Side-chain swaps in an antibody Fv against a Pseudoalteromonas tunicata protein

The target was a conserved hypothetical protein from Pseudoalteromonas tunicata, possibly one domain of it: MPSRPEALYKGFKPNKANQDGIYFYQQGLFADAFENFTVAAEQGDMYGQANLASLYRDGEGVQADFSKAFFWYQHAAKQGHKQARIELNQLCSNQVKC

The starting Fv, with heavy (HC) and light (LC) chains each numbered sequentially: VH: QVQLKESGPGLVAPSQSLSITCTVSGFSLTKYVVNWVRQPPGKGLEWLGMIRPDGSTVYNSALKSRLSISKDNSKSQVFLKMNSLHTDDTARYYCARSRLFIMDYWGQGTTLTVSS VL: DIQMTQSPASLSASVGETVTITCRASGNIFTAVAWYQQKQGKSPQLLVYYTSILKDGVPSRFSGSGSGTQYSLKINSLQPEDFGSYYCQHSWDYPWTFGGGTKLEIK

All structures and outcomes here came from computer prediction, with nothing measured at the bench.

The first design combined HC Pro53Ala, Phe101Tyr and Met103Ile. Only Phe101, in CDR-H3, had steady contacts, resting against target Phe71, Trp72 and His75. Predicted binding worsened relative to the start. Tyr101 kept those neighbors and the other two positions still made no steady contact, but LC Tyr50 lost its hydrogen bond to target Trp72, a possible cause.

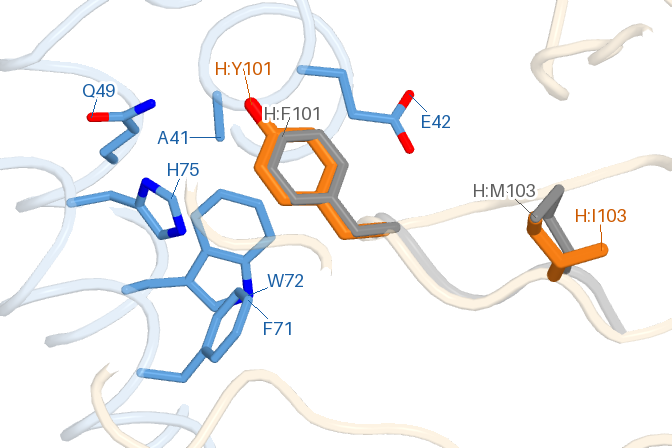
HC Phe101Tyr and Met103Ile near target Phe71, Trp72 and His75, with old side chains gray, new ones orange and target residues blue. These views use one predicted model apiece and draw its polar contacts as dashes; the text counts only contacts that most of the models share.

Next came HC Asp54Thr, HC Arg99Asn and LC Tyr49Pro. Asp54 had hydrogen-bonded to target Gln43, Arg99 had formed a salt bridge with target Glu35, and framework Tyr49 had grazed target Lys68. From what the model said, binding likely fell sharply. No reliable pose emerged. Neutral asparagine could not replace the salt bridge, and proline may have distorted the framework.

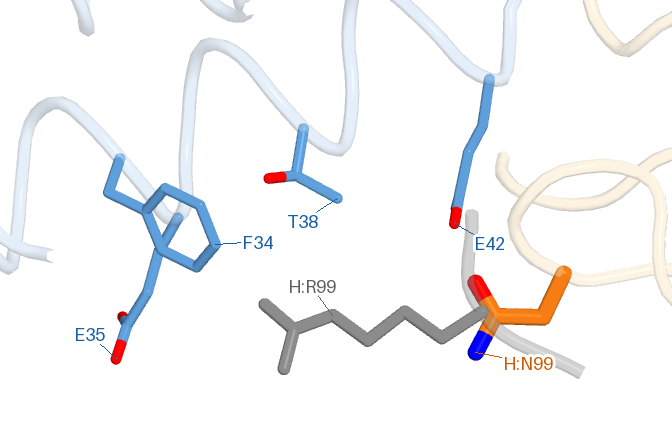
HC Arg99Asn beside target Glu35 and Thr38.

Another design paired HC Phe101Tyr with LC Ala32Gly and Ile53Asp. Phe101 had sat on the target's aromatic patch, Ala32 against target Phe71, and Ile53 against target Lys68. Probably, these left the binder holding more tightly, and this became the best design so far. Tyr101 kept its contacts, Gly32 only brushed Phe71, and Asp53 formed a salt bridge with Lys68 despite lying near target Asp65. HC Val33 and Pro53 also gained contacts, though two hydrogen bonds elsewhere went. The new charge pair plausibly helped, but was not tested alone.

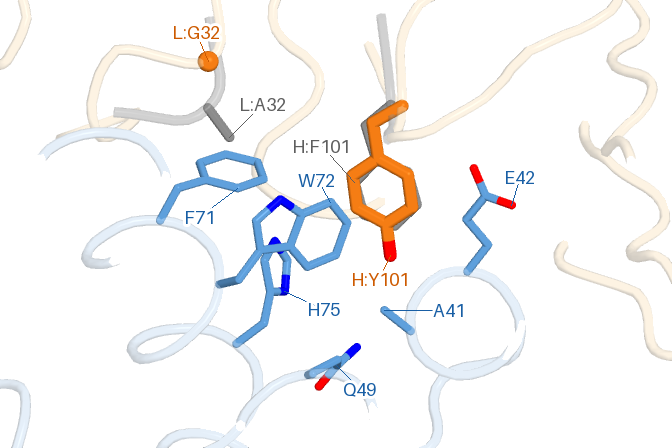
HC Phe101Tyr and LC Ala32Gly near target Phe71, Trp72 and His75.

With those three swaps carried forward, consider HC Leu100Glu, LC Tyr50Arg and LC Asp53Lys. Leu100 had nestled against target Thr38 and Trp72, Tyr50 against target Lys68 and Phe71, and Asp53 had paired with Lys68. Predicted binding dropped steeply, with no trustworthy pose. The swaps likely put an acid in a greasy site and two positive charges beside a lysine.

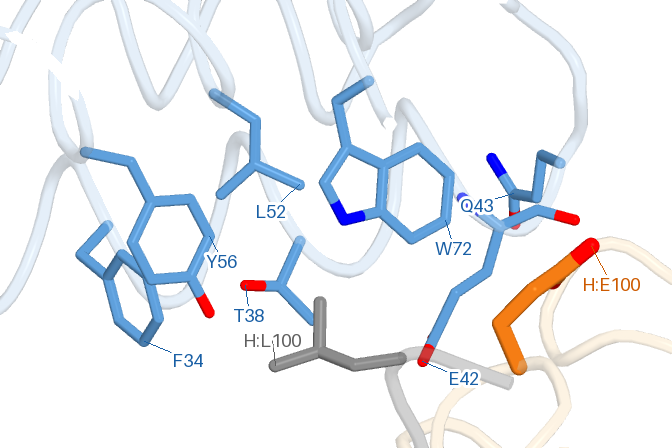
HC Leu100Glu, laid onto the earlier pose, near target Thr38, Glu42 and Trp72.

Then came HC Lys31Phe, HC Tyr101Phe and LC Asp93Lys. Lys31 had skimmed target Val39 and Glu42, Tyr101 had covered the aromatic patch, and Asp93 had paired with target Lys78. The model suggested weaker binding than the best design so far. Phe31 leaned on Val39 and Phe101 kept the same neighbors, but Lys93 hardly reached Lys78. Trading a salt bridge for like charges seemed the likeliest cost.

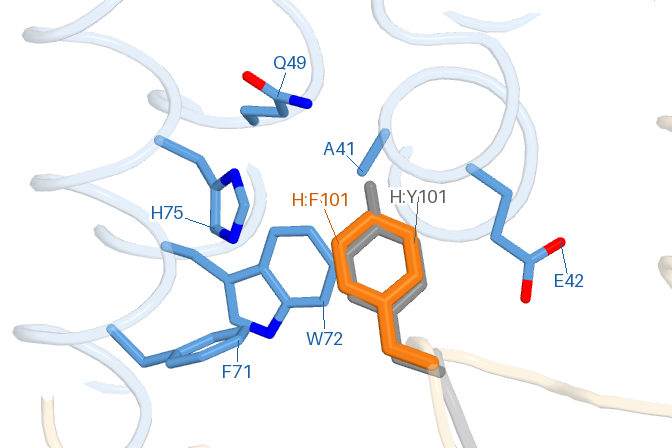
HC Tyr101Phe beside target Phe71, Trp72 and His75.

HC Arg52Asn went in with LC Tyr50Asp and Asp53Glu. Arg52 had hydrogen-bonded to the backbone of target Glu42 and lain along Gln43, while Tyr50 and Asp53 had both engaged target Lys68. Probably, the binder held far less tightly, and the model could not place it confidently. Asparagine may have been too short, and aspartate offered no ring to cover target Phe71.

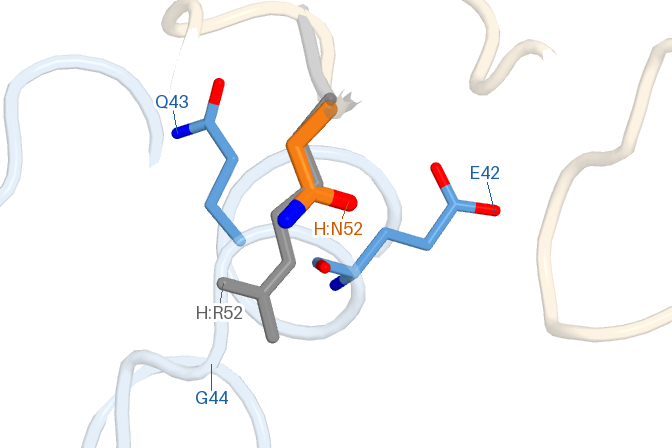
HC Arg52Asn, laid onto the earlier pose, near target Glu42, Gln43 and Gly44.

Consider next HC Arg99Asn with LC Trp92Tyr and Asp93Gly. Arg99 and Asp93 had bridged to target Glu35 and Lys78, and Trp92 had spanned target Phe71, Gln74, His75 and Lys78. Modelled binding became much worse, without a dependable pose. Removing two salt bridges while shrinking a broad ring was presumably too much.

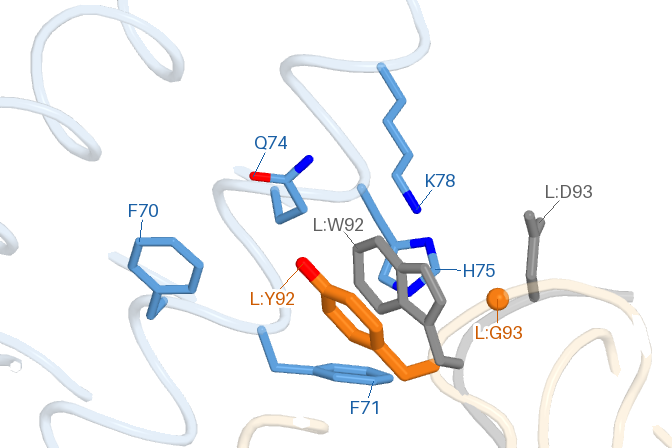
LC Trp92Tyr and Asp93Gly near target Gln74, His75 and Lys78.

The following design carried HC Val33Ala, LC Phe30Leu and LC Asp53Glu. Val33 had touched target Glu42, Phe30 had rested on target Phe70 and Gln74, and Asp53 had paired with Lys68. According to the model, binding likely diminished greatly. No convincing pose showed why, though two smaller side chains may have left gaps.

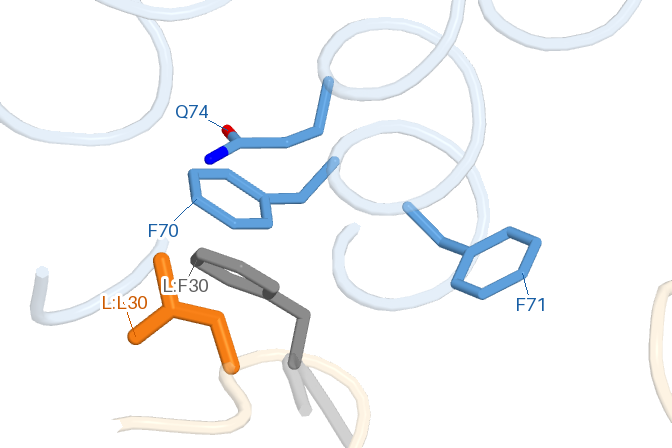
LC Phe30Leu near target Phe70, Phe71 and Gln74.

HC Pro53Tyr, HC Arg99Lys and LC Trp92Phe came together. Pro53 had contacted target Val39 and Gln43, Arg99 target Glu35 and Thr38, and Trp92 the helix from target Phe71 to Lys78. The predicted grip was far looser. Tyr53 made hydrogen bonds to target Gln43 and Asp45, but HC Asp54 let go of Gln43. Lys99 missed Glu35, and Phe92 shifted toward target Phe70, away from Lys78. Positive charge alone apparently did not replace arginine's reach.

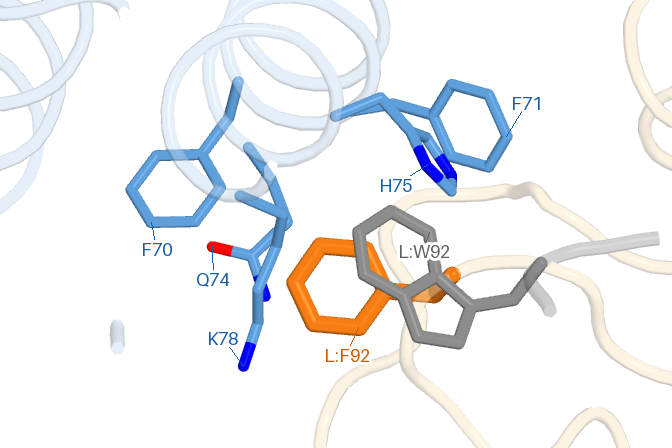
LC Trp92Phe near target Phe70, Phe71, Gln74 and His75.

Now consider HC Val33Asn, Arg52Tyr and Asp54Thr, where the old residues had all gripped target Glu42 or Gln43. Computed binding worsened greatly. Asn33 and Tyr52 both hydrogen-bonded to Glu42, but Tyr52, Thr54 and neighboring Pro53 had little or no hold on Gln43. Extra attention to Glu42 seemingly could not make up for that.

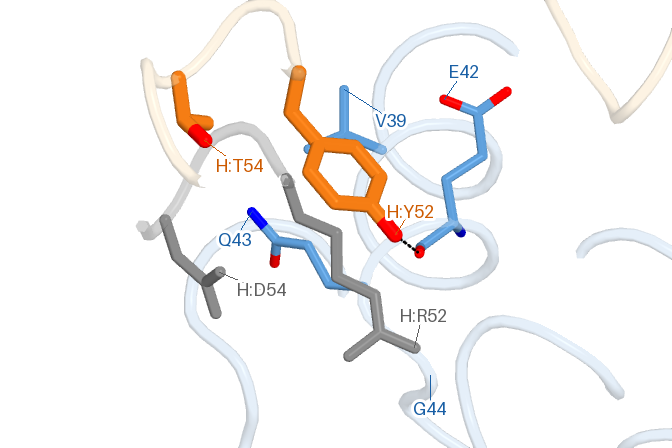
HC Arg52Tyr and Asp54Thr near target Val39, Glu42 and Gln43.

HC Val33Pro and Ser98Asp were tried with LC Asp53Phe. Val33 had pressed on target Glu42, Ser98 had grazed it, and Asp53 had bridged to target Lys68. The model pointed to much weaker binding. Pro33 kept its contact, but Asp98 put a negative charge beside Glu42, and HC Arg52 lost its hydrogen bond there. Phe53 lay against target Asp65 and Lys68 with no salt bridge. Both charge changes probably hurt.

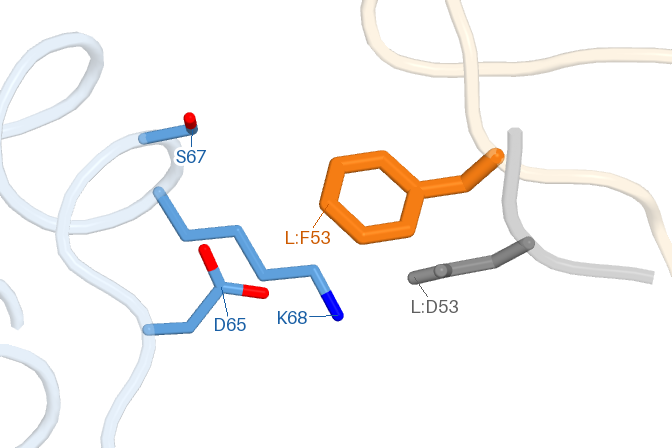
LC Asp53Phe near target Asp65, Ser67 and Lys68.

One design confined itself to CDR-H2, with HC Arg52Lys, Pro53Ile and Asp54Gln. All three old residues had touched target Gln43. Probably, the swaps left the binder less tightly attached. Lys52 kept the hydrogen bond to the target Glu42 backbone and Ile53 met target Val39, but only Gln54 still brushed Gln43, again suggesting that this glutamine mattered.

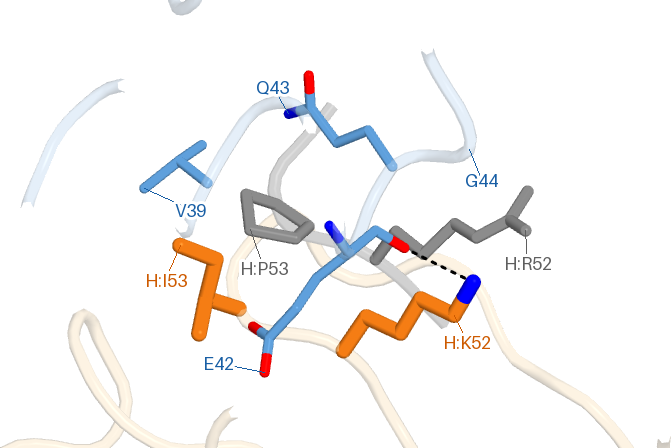
HC Arg52Lys and Pro53Ile near target Val39, Glu42 and Gln43.

Take HC Pro53Ser with LC Ile29Asn and Phe30Tyr. Pro53 had sat on target Val39 and Gln43, Ile29 had skimmed target Phe71, and Phe30 had met Phe70 and Gln74. Expected binding fell a long way. Ser53 made only glancing contact, Asn29 nothing steady, and Tyr30 kept just Gln74, while HC Asp54 lost its hydrogen bond to Gln43. The added polarity may have unsettled CDR-L1.

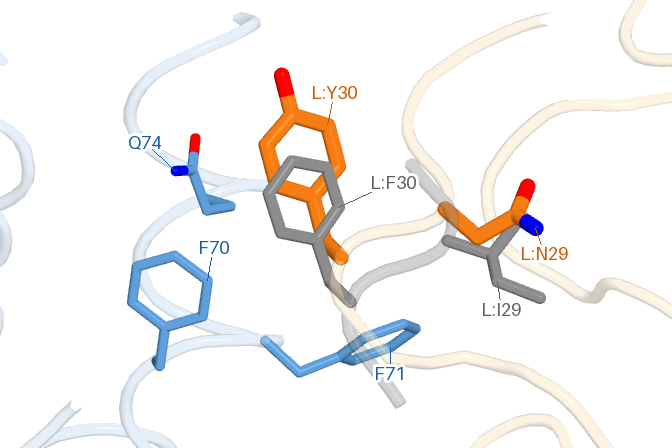
LC Phe30Tyr and Ile29Asn near target Phe70, Phe71 and Gln74.

HC Asp54Gly, Arg99Tyr and Tyr101Arg replaced residues that had held target Gln43, Glu35 and the aromatic patch, respectively. From the model's account, binding likely suffered badly, and no credible pose appeared. Exchanging ring and charge in CDR-H3 presumably mismatched both sites.

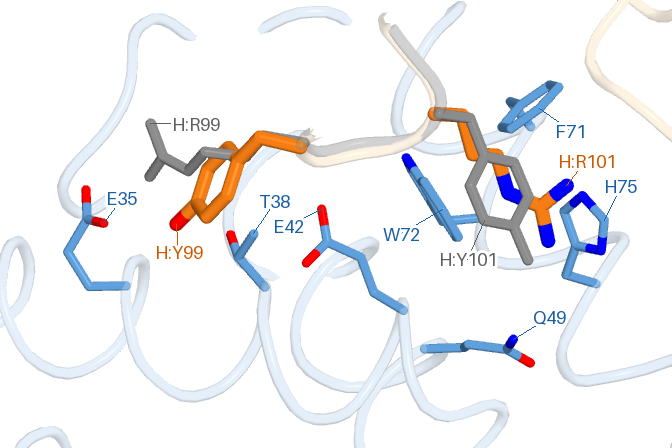
HC Tyr101Arg and Arg99Tyr, laid onto the earlier pose, near target Glu35, Phe71 and Trp72.

HC Pro53Ala was then joined with LC Thr31Ile and Thr51Ala. Pro53 had touched target Val39 and Gln43, while neither threonine had a steady contact. Probably, this left the binder holding more tightly than the best design so far, and the swaps were kept. Ile31 reached target Ser67, Ala53 only grazed its neighbors, and Ala51 stayed clear. HC Arg99 slipped off target Thr38 and LC Trp92 off Lys78. The isoleucine may have helped, but the contacts did not fully explain the gain.

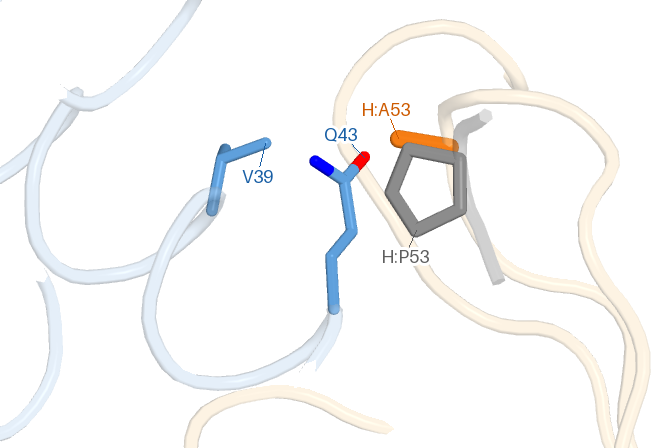
HC Pro53Ala near target Val39 and Gln43.

That last design was the best overall, with a confidently modelled interface. It differed from the start by HC Pro53Ala and Phe101Tyr, and LC Thr31Ile, Ala32Gly, Thr51Ala and Ile53Asp: VH: QVQLKESGPGLVAPSQSLSITCTVSGFSLTKYVVNWVRQPPGKGLEWLGMIRADGSTVYNSALKSRLSISKDNSKSQVFLKMNSLHTDDTARYYCARSRLYIMDYWGQGTTLTVSS VL: DIQMTQSPASLSASVGETVTITCRASGNIFIGVAWYQQKQGKSPQLLVYYASDLKDGVPSRFSGSGSGTQYSLKINSLQPEDFGSYYCQHSWDYPWTFGGGTKLEIK

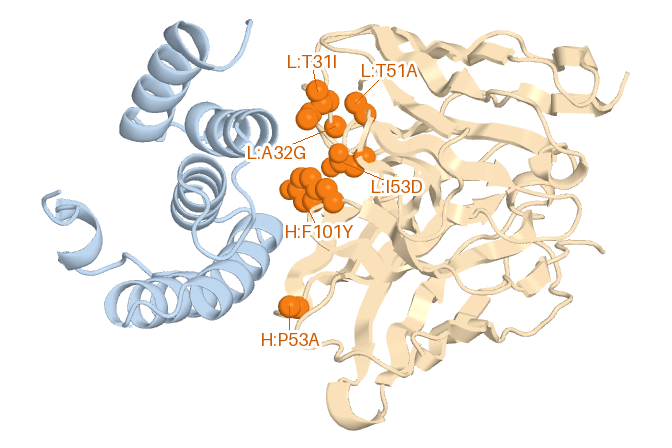
The final complex, target pale blue and binder pale orange, with side chains changed from the start as orange spheres.

The predictions favored a hydrophobic center, with leucine at HC 100 against target Thr38, Leu52 and Trp72, and rings at HC 101 and LC 30, 50 and 92 over target Phe70, Phe71, Trp72, Gln74 and His75. Around it they favored matched charges: HC Arg99 for target Glu35, LC Asp53 for Lys68, and LC Asp93 for Lys78. HC Val33, Arg52 and Asp54 suited target Glu42 and Gln43. They disfavored charges in the center, like charges facing Glu42, Lys68 or Lys78, smaller rings at LC 92, and loosening the hold on Gln43. Because swaps always came in threes, each preference remained an inference.